The starting design is a 94-residue helical minibinder, set against a pyrin domain-containing protein from the fish genus Dissostichus.

Target sequence: MATLKKILFRTLEHLGKEDFEEFKWHLQQKVLGFEGIPKSRLEDACRTQTVDHMFLNYCINTIKVTRNVLKEMNQNLLEEKLSKIPSEPTGWTMVESREGQLAASSGQLAELHPLSN

Starting design: SFLARLDEIESLLEYLIAREEKGEVSEEDEMKYLQAEVDVFGMIEFLKKNKKASRLSKKEVYSMLDAQKKSALSSPRELKRYVKALKAAIAANQ

Modelled complex:
Amino acid sequence: MATLKKILFRTLEHLGKEDFEEFKWHLQQKVLGFEGIPKSRLEDACRTQTVDHMFLNYCINTIKVTRNVLKEMNQNLLEEKLSKIPSEPTGWTMVESREGQLAASSGQLAELHPLSN
Amino acid sequence: SFLARLDEIESLLEYLIAREEKGEVSEEDEMKYLQAEVDVFGMIEFLKKNKKASRLSKKEVYSMLDAQKKSALSSPRELKRYVKALKAAIAANQ
């Protein structure tokens, strides 16, 4: 079975050299409100290293960020293929990740985010 | 709960590993696998941000993310090992 990491790597494989450098340039910018990856980590990174940096920097948002950058680059076929890949945890995880309390059911603050399944 | 979903994921991974060995994995099965990856990394990200709720130390969460993340992302068998470790860590800190 293909993993998320392999799927992302194969997506970057479809980018030629110039497009891959442009993709890395976009990752240095703020994307969807997420801080960019420092230039020093990306400038000499191959596709596998770039995938690793993306998962470290964006975590569960990695696919969403990739789709956004591909769209900015007019790589619409690649973006569409990724649109079919899960990028959101199941509902209980989404509720918890929003403002997360796992064991306490009481609200918080802002903070009215009880953790329950 | 996290433990309940992790139990489901572990059972799913056992099923999928067996199906893969027989060459019988459907596209729907592949999507379930990818959802399991997303859920596991969603849990770790949540626990990283909410250490008091999990009672896991920041060091333990970071170790789970870094020491096994590349391995867990490389195959269904490695994800299953990672799921078992995560279940044990959560249960020990309840």
């Amino acid at each position: 079975m293909a993993t998320l990491k392999k799927i992302l790597f194969r997506t970057l494989e479809h980018l030629g050299k110039e497009d891959f450098e442009e993709f890395k340039w976009h990752l240095q910018q703020k994307v969807l409100g997420f801080e960019g990856i420092p230039k020093s980590r990306l400038e000499d990174a191959c596709r596998t290293q770039t995938v690793d940096h993306m998962f470290l920097n964006y975590c569960i948002n990695t696919i969403k960020v990739t789709r956004n950058v591909l769209k900015e680059m007019n790589q619409n076929l690649l973006e569409e293929k990724l649109s079919k890949i899960p990028s959101e945890p199941t509902g209980w995880t989404m509720v918890e990740s929003r403002e997360g309390q796992l064991a306490a059911s009481s609200g918080q603050l802002a903070e009215l985010h009880p953790l329950s399944n | 709960s996290f433990l309940a979903r992790l139990d489901e994921i572990e059972s799913l991974l056992e099923y999928l590993i067996a199906r893969e060995e027989k060459g019988e994995v459907s596209e729907e099965d592949e999507m379930k696998y990818l959802q399991a990856e997303v859920d596991v990394f969603g849990m770790i990200e949540f626990l990283k941000k909410n250490k008091k709720a999990s009672r896991l130390s920041k060091k333990e969460v970071y170790s789970m993310l870094d020491a096994q993340k590349k391995s867990a992302l490389s195959s269904p068998r490695e994800l299953k090992r990672y799921v078992k470790a995560l279940k044990a860590a959560i249960a020990a800190n309840q």

The binder's second helix supplies most of the interface, lying across the target's T3 and L4, its I60, and its loop from I85 to T90. The first helix reaches the target's M1 and W92, the third meets its T3, K5 and L56, and the fourth also touches M1.

Every structure and every effect on binding described here is computed, not measured. Each step makes one edit to the baseline, the best binder design so far.

## Step 1: Position 31

What comes of changing M to Q at position 31, in the second helix? Predicted affinity rises, and the edit enters the baseline.

Methionine only grazes the target's K84, I85 and P86, and glutamine just brushes K84 and P86. The binder also shifts on the target. A polar side chain may suit this fringe of the interface, but such light contacts do not explain the gain.

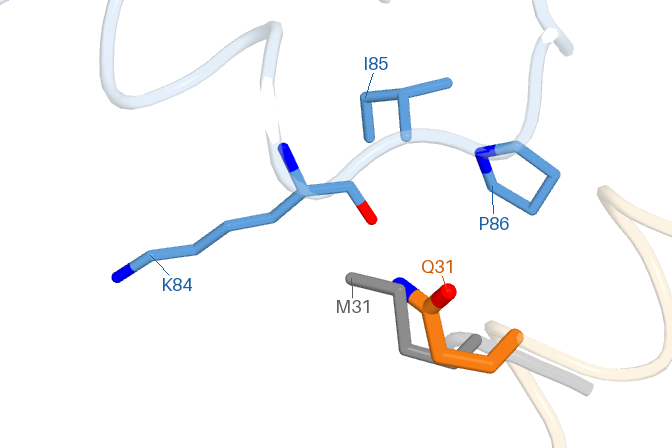
M to Q at position 31, with the old side chain in gray, the new one in orange, and the target's K84, I85 and P86 in blue. The close-ups each come from a single predicted structure, whose polar contacts are dashed; the text goes by what most predictions agree on, which may be fewer bonds.

## Step 2: Position 33

Does removing a hydroxyl matter, with Y to F at position 33 in the same helix? The design ranks worse, so tyrosine stays.

Tyrosine rests against the target's M1 and T3. Phenylalanine keeps both and adds A2 as the binder repositions, so the contacts offer no clear reason for the drop.

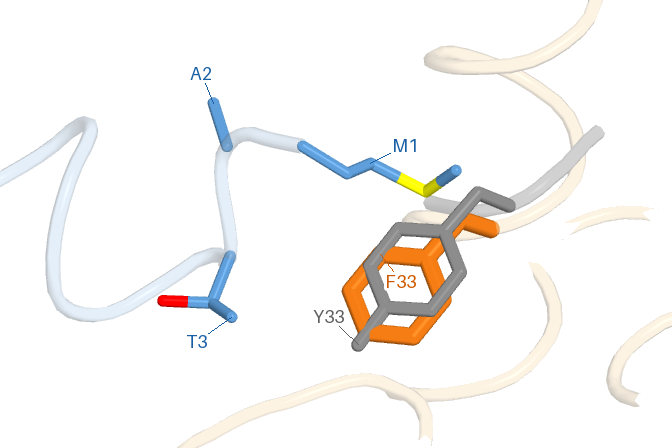
Y to F at position 33, beside the target's M1, A2 and T3.

## Step 3: Position 37

How about E to M at position 37, one turn along? Predicted affinity falls sharply, and the edit is dropped.

Glutamate lies against the target's T3 and L4 and hydrogen bonds to the L4 backbone. Methionine still touches L4 but loses the bond and T3. The binder moves, and its Y33 also loses T3. Backbone NH groups at the start of a helix, where L4 sits, often need a partner, so losing an oxygen acceptor is a likely cause.

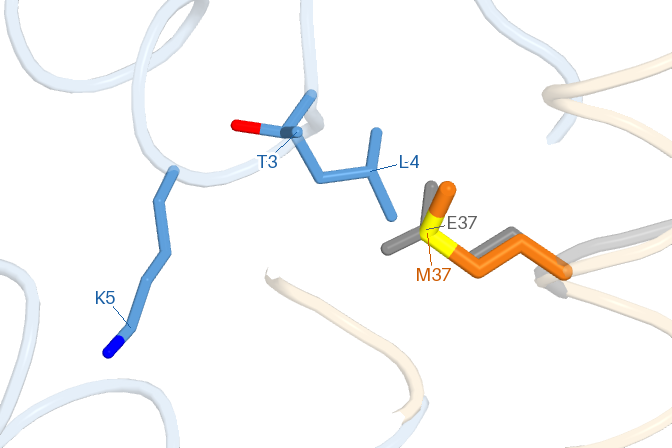
E to M at position 37, with the target's T3, L4 and K5.

## Step 4: Position 20

What does a charge reversal in the first helix do, E to R at position 20? This version is expected to be a weaker binder and is set aside.

Glutamate sits against the target's M1 and hydrogen bonds to its backbone. Arginine hardly reaches it, and the binder shifts. A long, positive side chain may be unwelcome near the target's positively charged amino terminus.

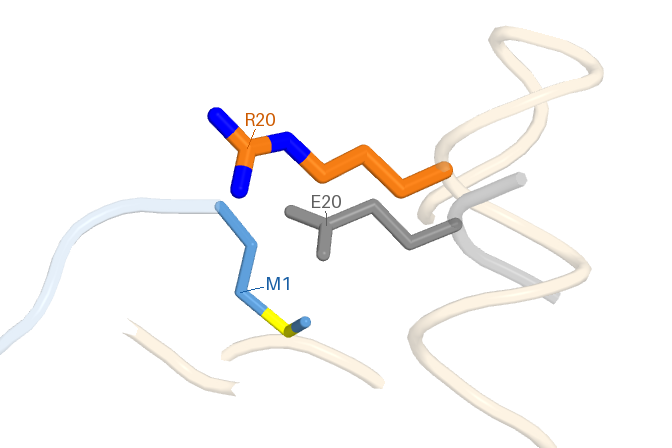
E to R at position 20, next to the target's M1.

## Step 5: Position 1

And S to H at position 1, at the binder's tip? By the model, the design is less likely to bind, so serine remains.

Serine's backbone hydrogen bond to the target's E96 gives way to histidine leaning on W92. Far along the chain, the binder's K70 gains the target's D52, while its K69 loses the target's L56. The cost could come from the lost bond or from the overall change in seating.

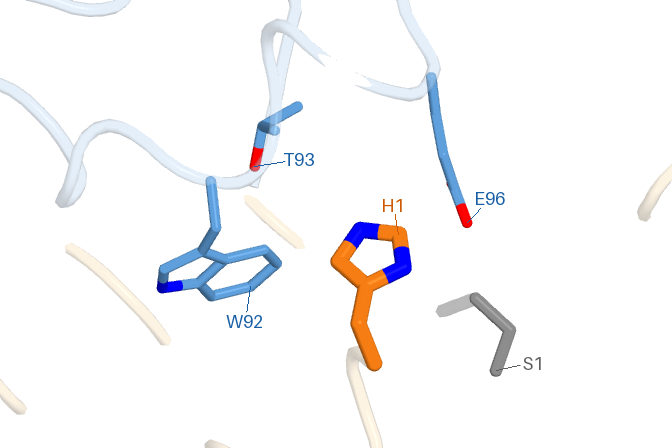
S to H at position 1, near the target's W92, T93 and E96.

## Step 6: Position 5

What if a first-helix side chain is trimmed, R to A at position 5? Predicted affinity is about the same, and the baseline stands.

In this baseline, arginine only skims the target's T90 and W92. Alanine still skims W92, though the binder shifts. There seems to be little here to lose.

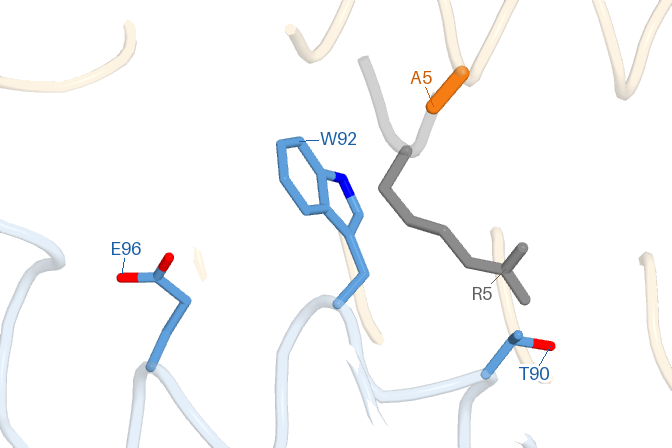
R to A at position 5, with the target's T90, W92 and E96.

## Step 7: Position 38

How does the second helix respond to V to R at position 38? The design ranks far worse, and valine is retained.

Valine nestles between the target's I60 and its loop residues P86 to P89. Arginine hydrogen bonds to the S87 backbone but lies against only S87 and P89. As the binder moves, its L34 and K69 lose the target's I85 and L56, respectively. A long, charged side chain probably fits poorly in this largely nonpolar niche, even with a new bond.

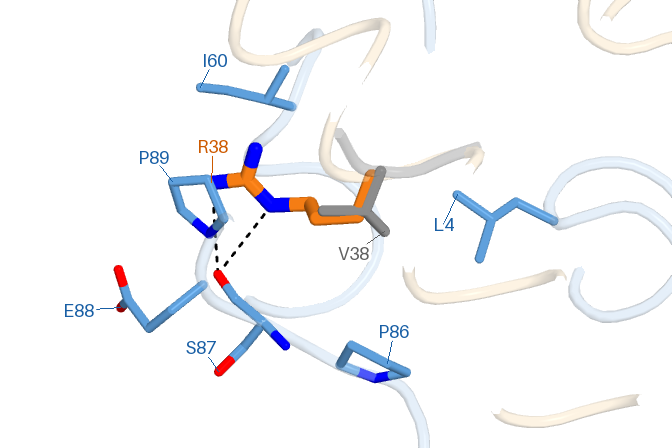
V to R at position 38, among the target's L4, I60 and P86 to P89.

## Step 8: Position 69

What follows from K to V at position 69, in the third helix? The result is expected to be a stronger binder and becomes the baseline, carrying Q31 with it.

Lysine touches only the target's L56. Valine sits against D52, F55 and L56, and its backbone hydrogen bonds to the target's K5. The binder resettles, bringing its F41 and L65 onto the target's C59. A compact hydrophobic residue plausibly lets the helix seat more snugly on this patch.

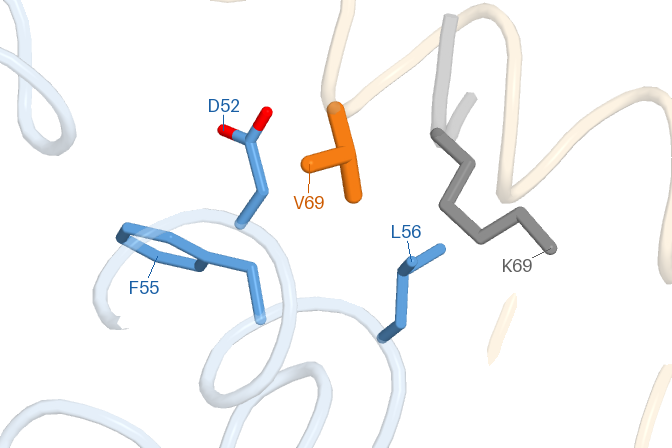
K to V at position 69, facing the target's D52, F55 and L56.

## Step 9: Position 69 again

What does one more carbon do, with V to L at position 69? Predicted affinity falls, so valine stays.

Leucine holds no lasting contact with the target, giving up D52, F55, L56 and the bond to K5, although the binder's F41 picks up the target's L4. Both side chains are hydrophobic, which suggests that size and shape decide the fit.

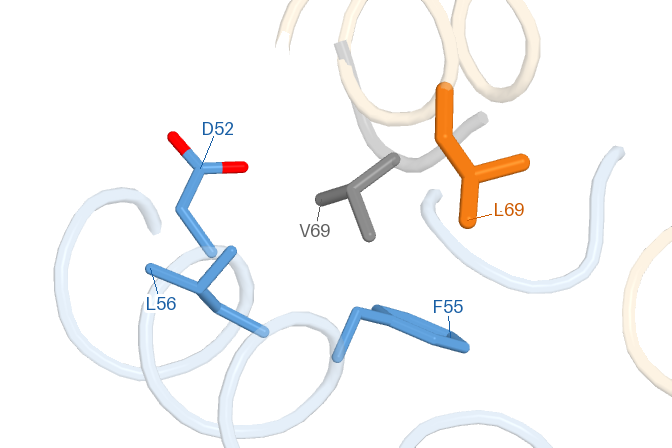
V to L at position 69, with the target's D52, F55 and L56.

## Step 10: Position 39

Back in the second helix, how does D to L at position 39 fare? The model makes it less likely to bind, and it is not kept.

Aspartate hydrogen bonds to both the backbone and side chain of the target's T90 and touches W92. Leucine keeps only W92. The binder's Q35 loses its bond to the target's E88, and its V38 loses S87, though its L34 gains T3. Aspartate appears to secure the target loop through bonds that a hydrocarbon cannot make.

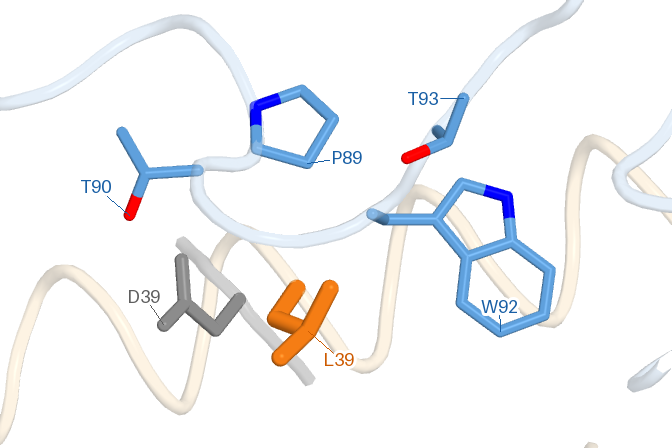
D to L at position 39, beside the target's P89, T90, W92 and T93.

## Step 11: Position 45

Does a shorter acid, E to D at position 45 in the second helix, change anything? The ranking hardly moves, and glutamate remains.

Either acid rests on the target's I60, so length seems unimportant here. The binder's R5 loses the target's W92 at no evident cost.

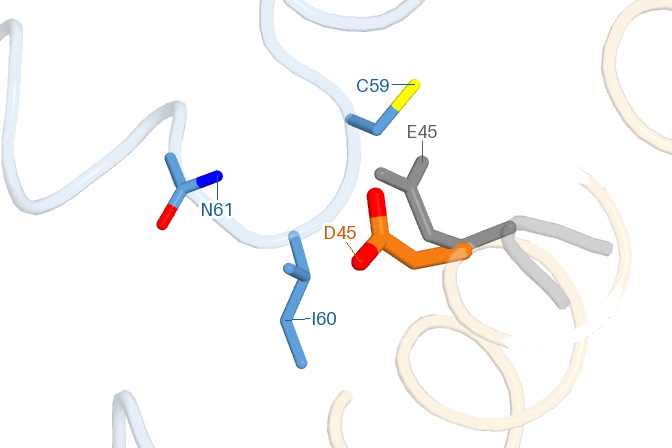
E to D at position 45, near the target's C59, I60 and N61.

## Step 12: Position 33 again

What does Y to F at position 33 do now that the binder carries V69? Predicted affinity holds roughly level, and the baseline keeps tyrosine.

Both rings lie against the target's M1 and T3, while the binder's R5 again loses W92. The same edit ranks worse in step 2, so the hydroxyl's value may depend on how the rest of the binder sits.

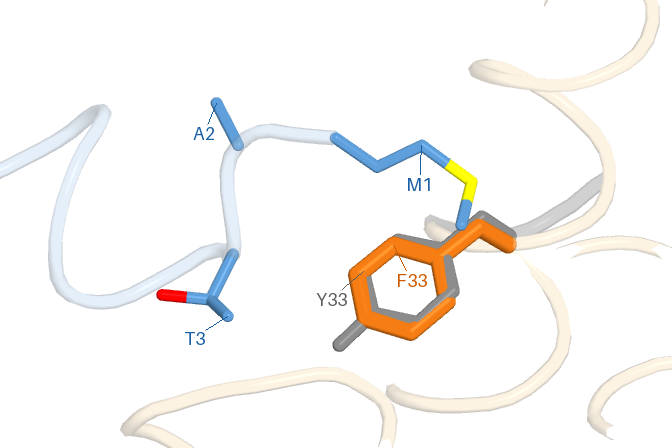
Y to F at position 33, with the target's M1, A2 and T3.

## Step 13: Position 32

What about K to A at position 32, also in the second helix? By the model, binding is about as likely as before, and the edit is left out.

Neither residue keeps up any contact with the target, which probably explains the indifference.

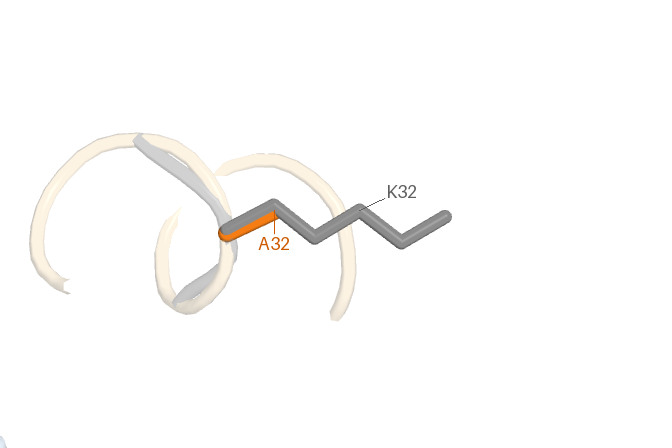
K to A at position 32, with no target residue close enough to draw.

## Step 14: Position 20 again

How does a small nonpolar residue do, with E to V at position 20? The design ranks about the same, so the baseline is unchanged.

Valine stays against the target's M1 without glutamate's hydrogen bond, and the binder's E30 and L34 gain the target's M1 and T3, respectively. The bond therefore looks replaceable, and arginine's trouble in step 4 more likely lies in its charge, bulk or poor contact.

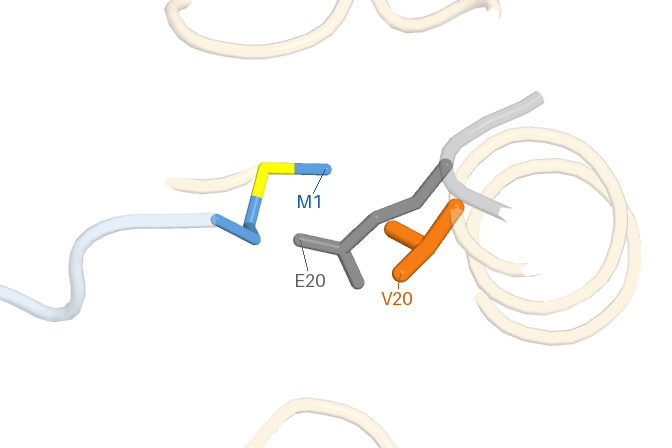
E to V at position 20, next to the target's M1.

## Step 15: Position 37 again

What happens when acid becomes amide, E to Q at position 37? Predicted affinity is essentially unchanged, and glutamate stays.

Glutamine preserves the contacts with the target's T3 and L4 and the bond to the L4 backbone. The binder's Y33 and F41 also gain the target's A2 and L4, respectively. Set beside methionine in step 3, this suggests that accepting the hydrogen bond matters more than carrying a charge.

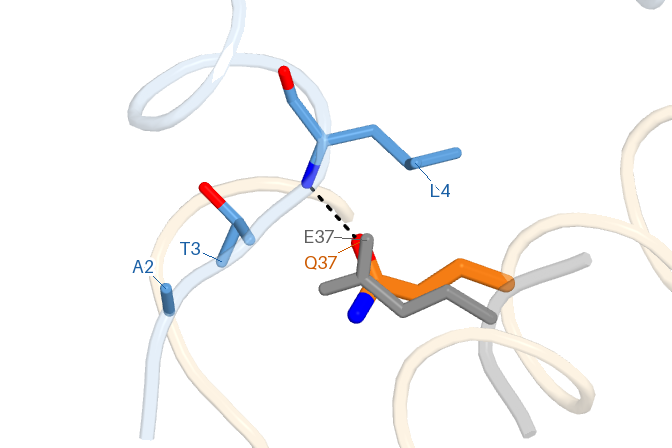
E to Q at position 37, with the target's A2, T3 and L4.

## Step 16: Position 5 again

What does a branched side chain bring, with R to I at position 5? The design is expected to bind about as well, and arginine is retained.

Arginine rests on the target's W92 in this baseline. Isoleucine does too, and adds E96. As with alanine, the position appears tolerant.

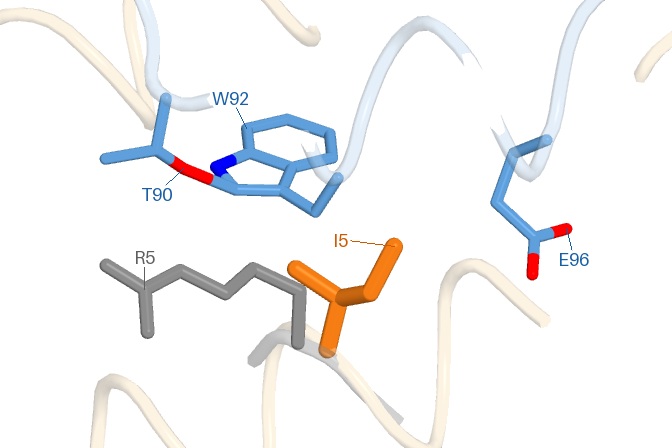
R to I at position 5, near the target's T90, W92 and E96.

## What this target wants

The best design carries M to Q at position 31 and K to V at position 69. It ranks far better than the start, and its interface is predicted with confidence.

Final design: SFLARLDEIESLLEYLIAREEKGEVSEEDEQKYLQAEVDVFGMIEFLKKNKKASRLSKKEVYSMLDAQVKSALSSPRELKRYVKALKAAIAANQ

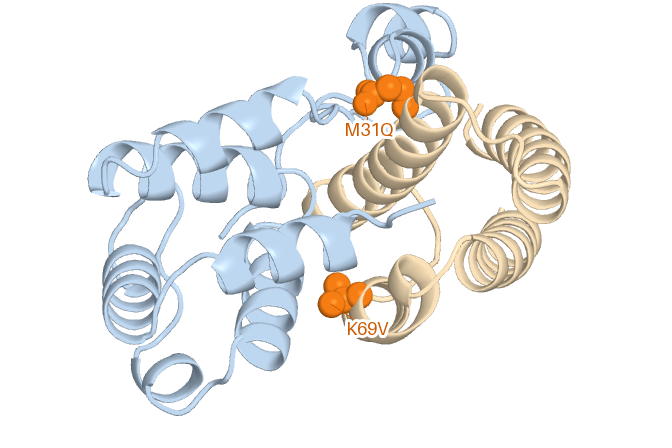
The final complex, with the target in pale blue, the binder in pale orange, and the binder's edited Q31 and V69 side chains as orange spheres.

The predictions favor compact hydrophobic side chains at two binder positions: valine at 38, between the target's I60 and its P86 to P89 loop, and valine at 69, against its D52, F55 and L56. They also favor hydrogen bond acceptors along the second helix: glutamate or glutamine at 37 for the target's L4 backbone, and aspartate at 39 for its T90.

Around that core, glutamine is preferred to methionine at binder position 31, tyrosine is the safer ring at 33, and either glutamate or valine at 20 can cover the target's M1. Binder positions 5, 32 and 45 tolerate the edits tried. The predictions argue against arginine at 20 or 38, histidine at 1, lysine or leucine at 69, and nonpolar replacements that remove the hydrogen bonds at 37 and 39.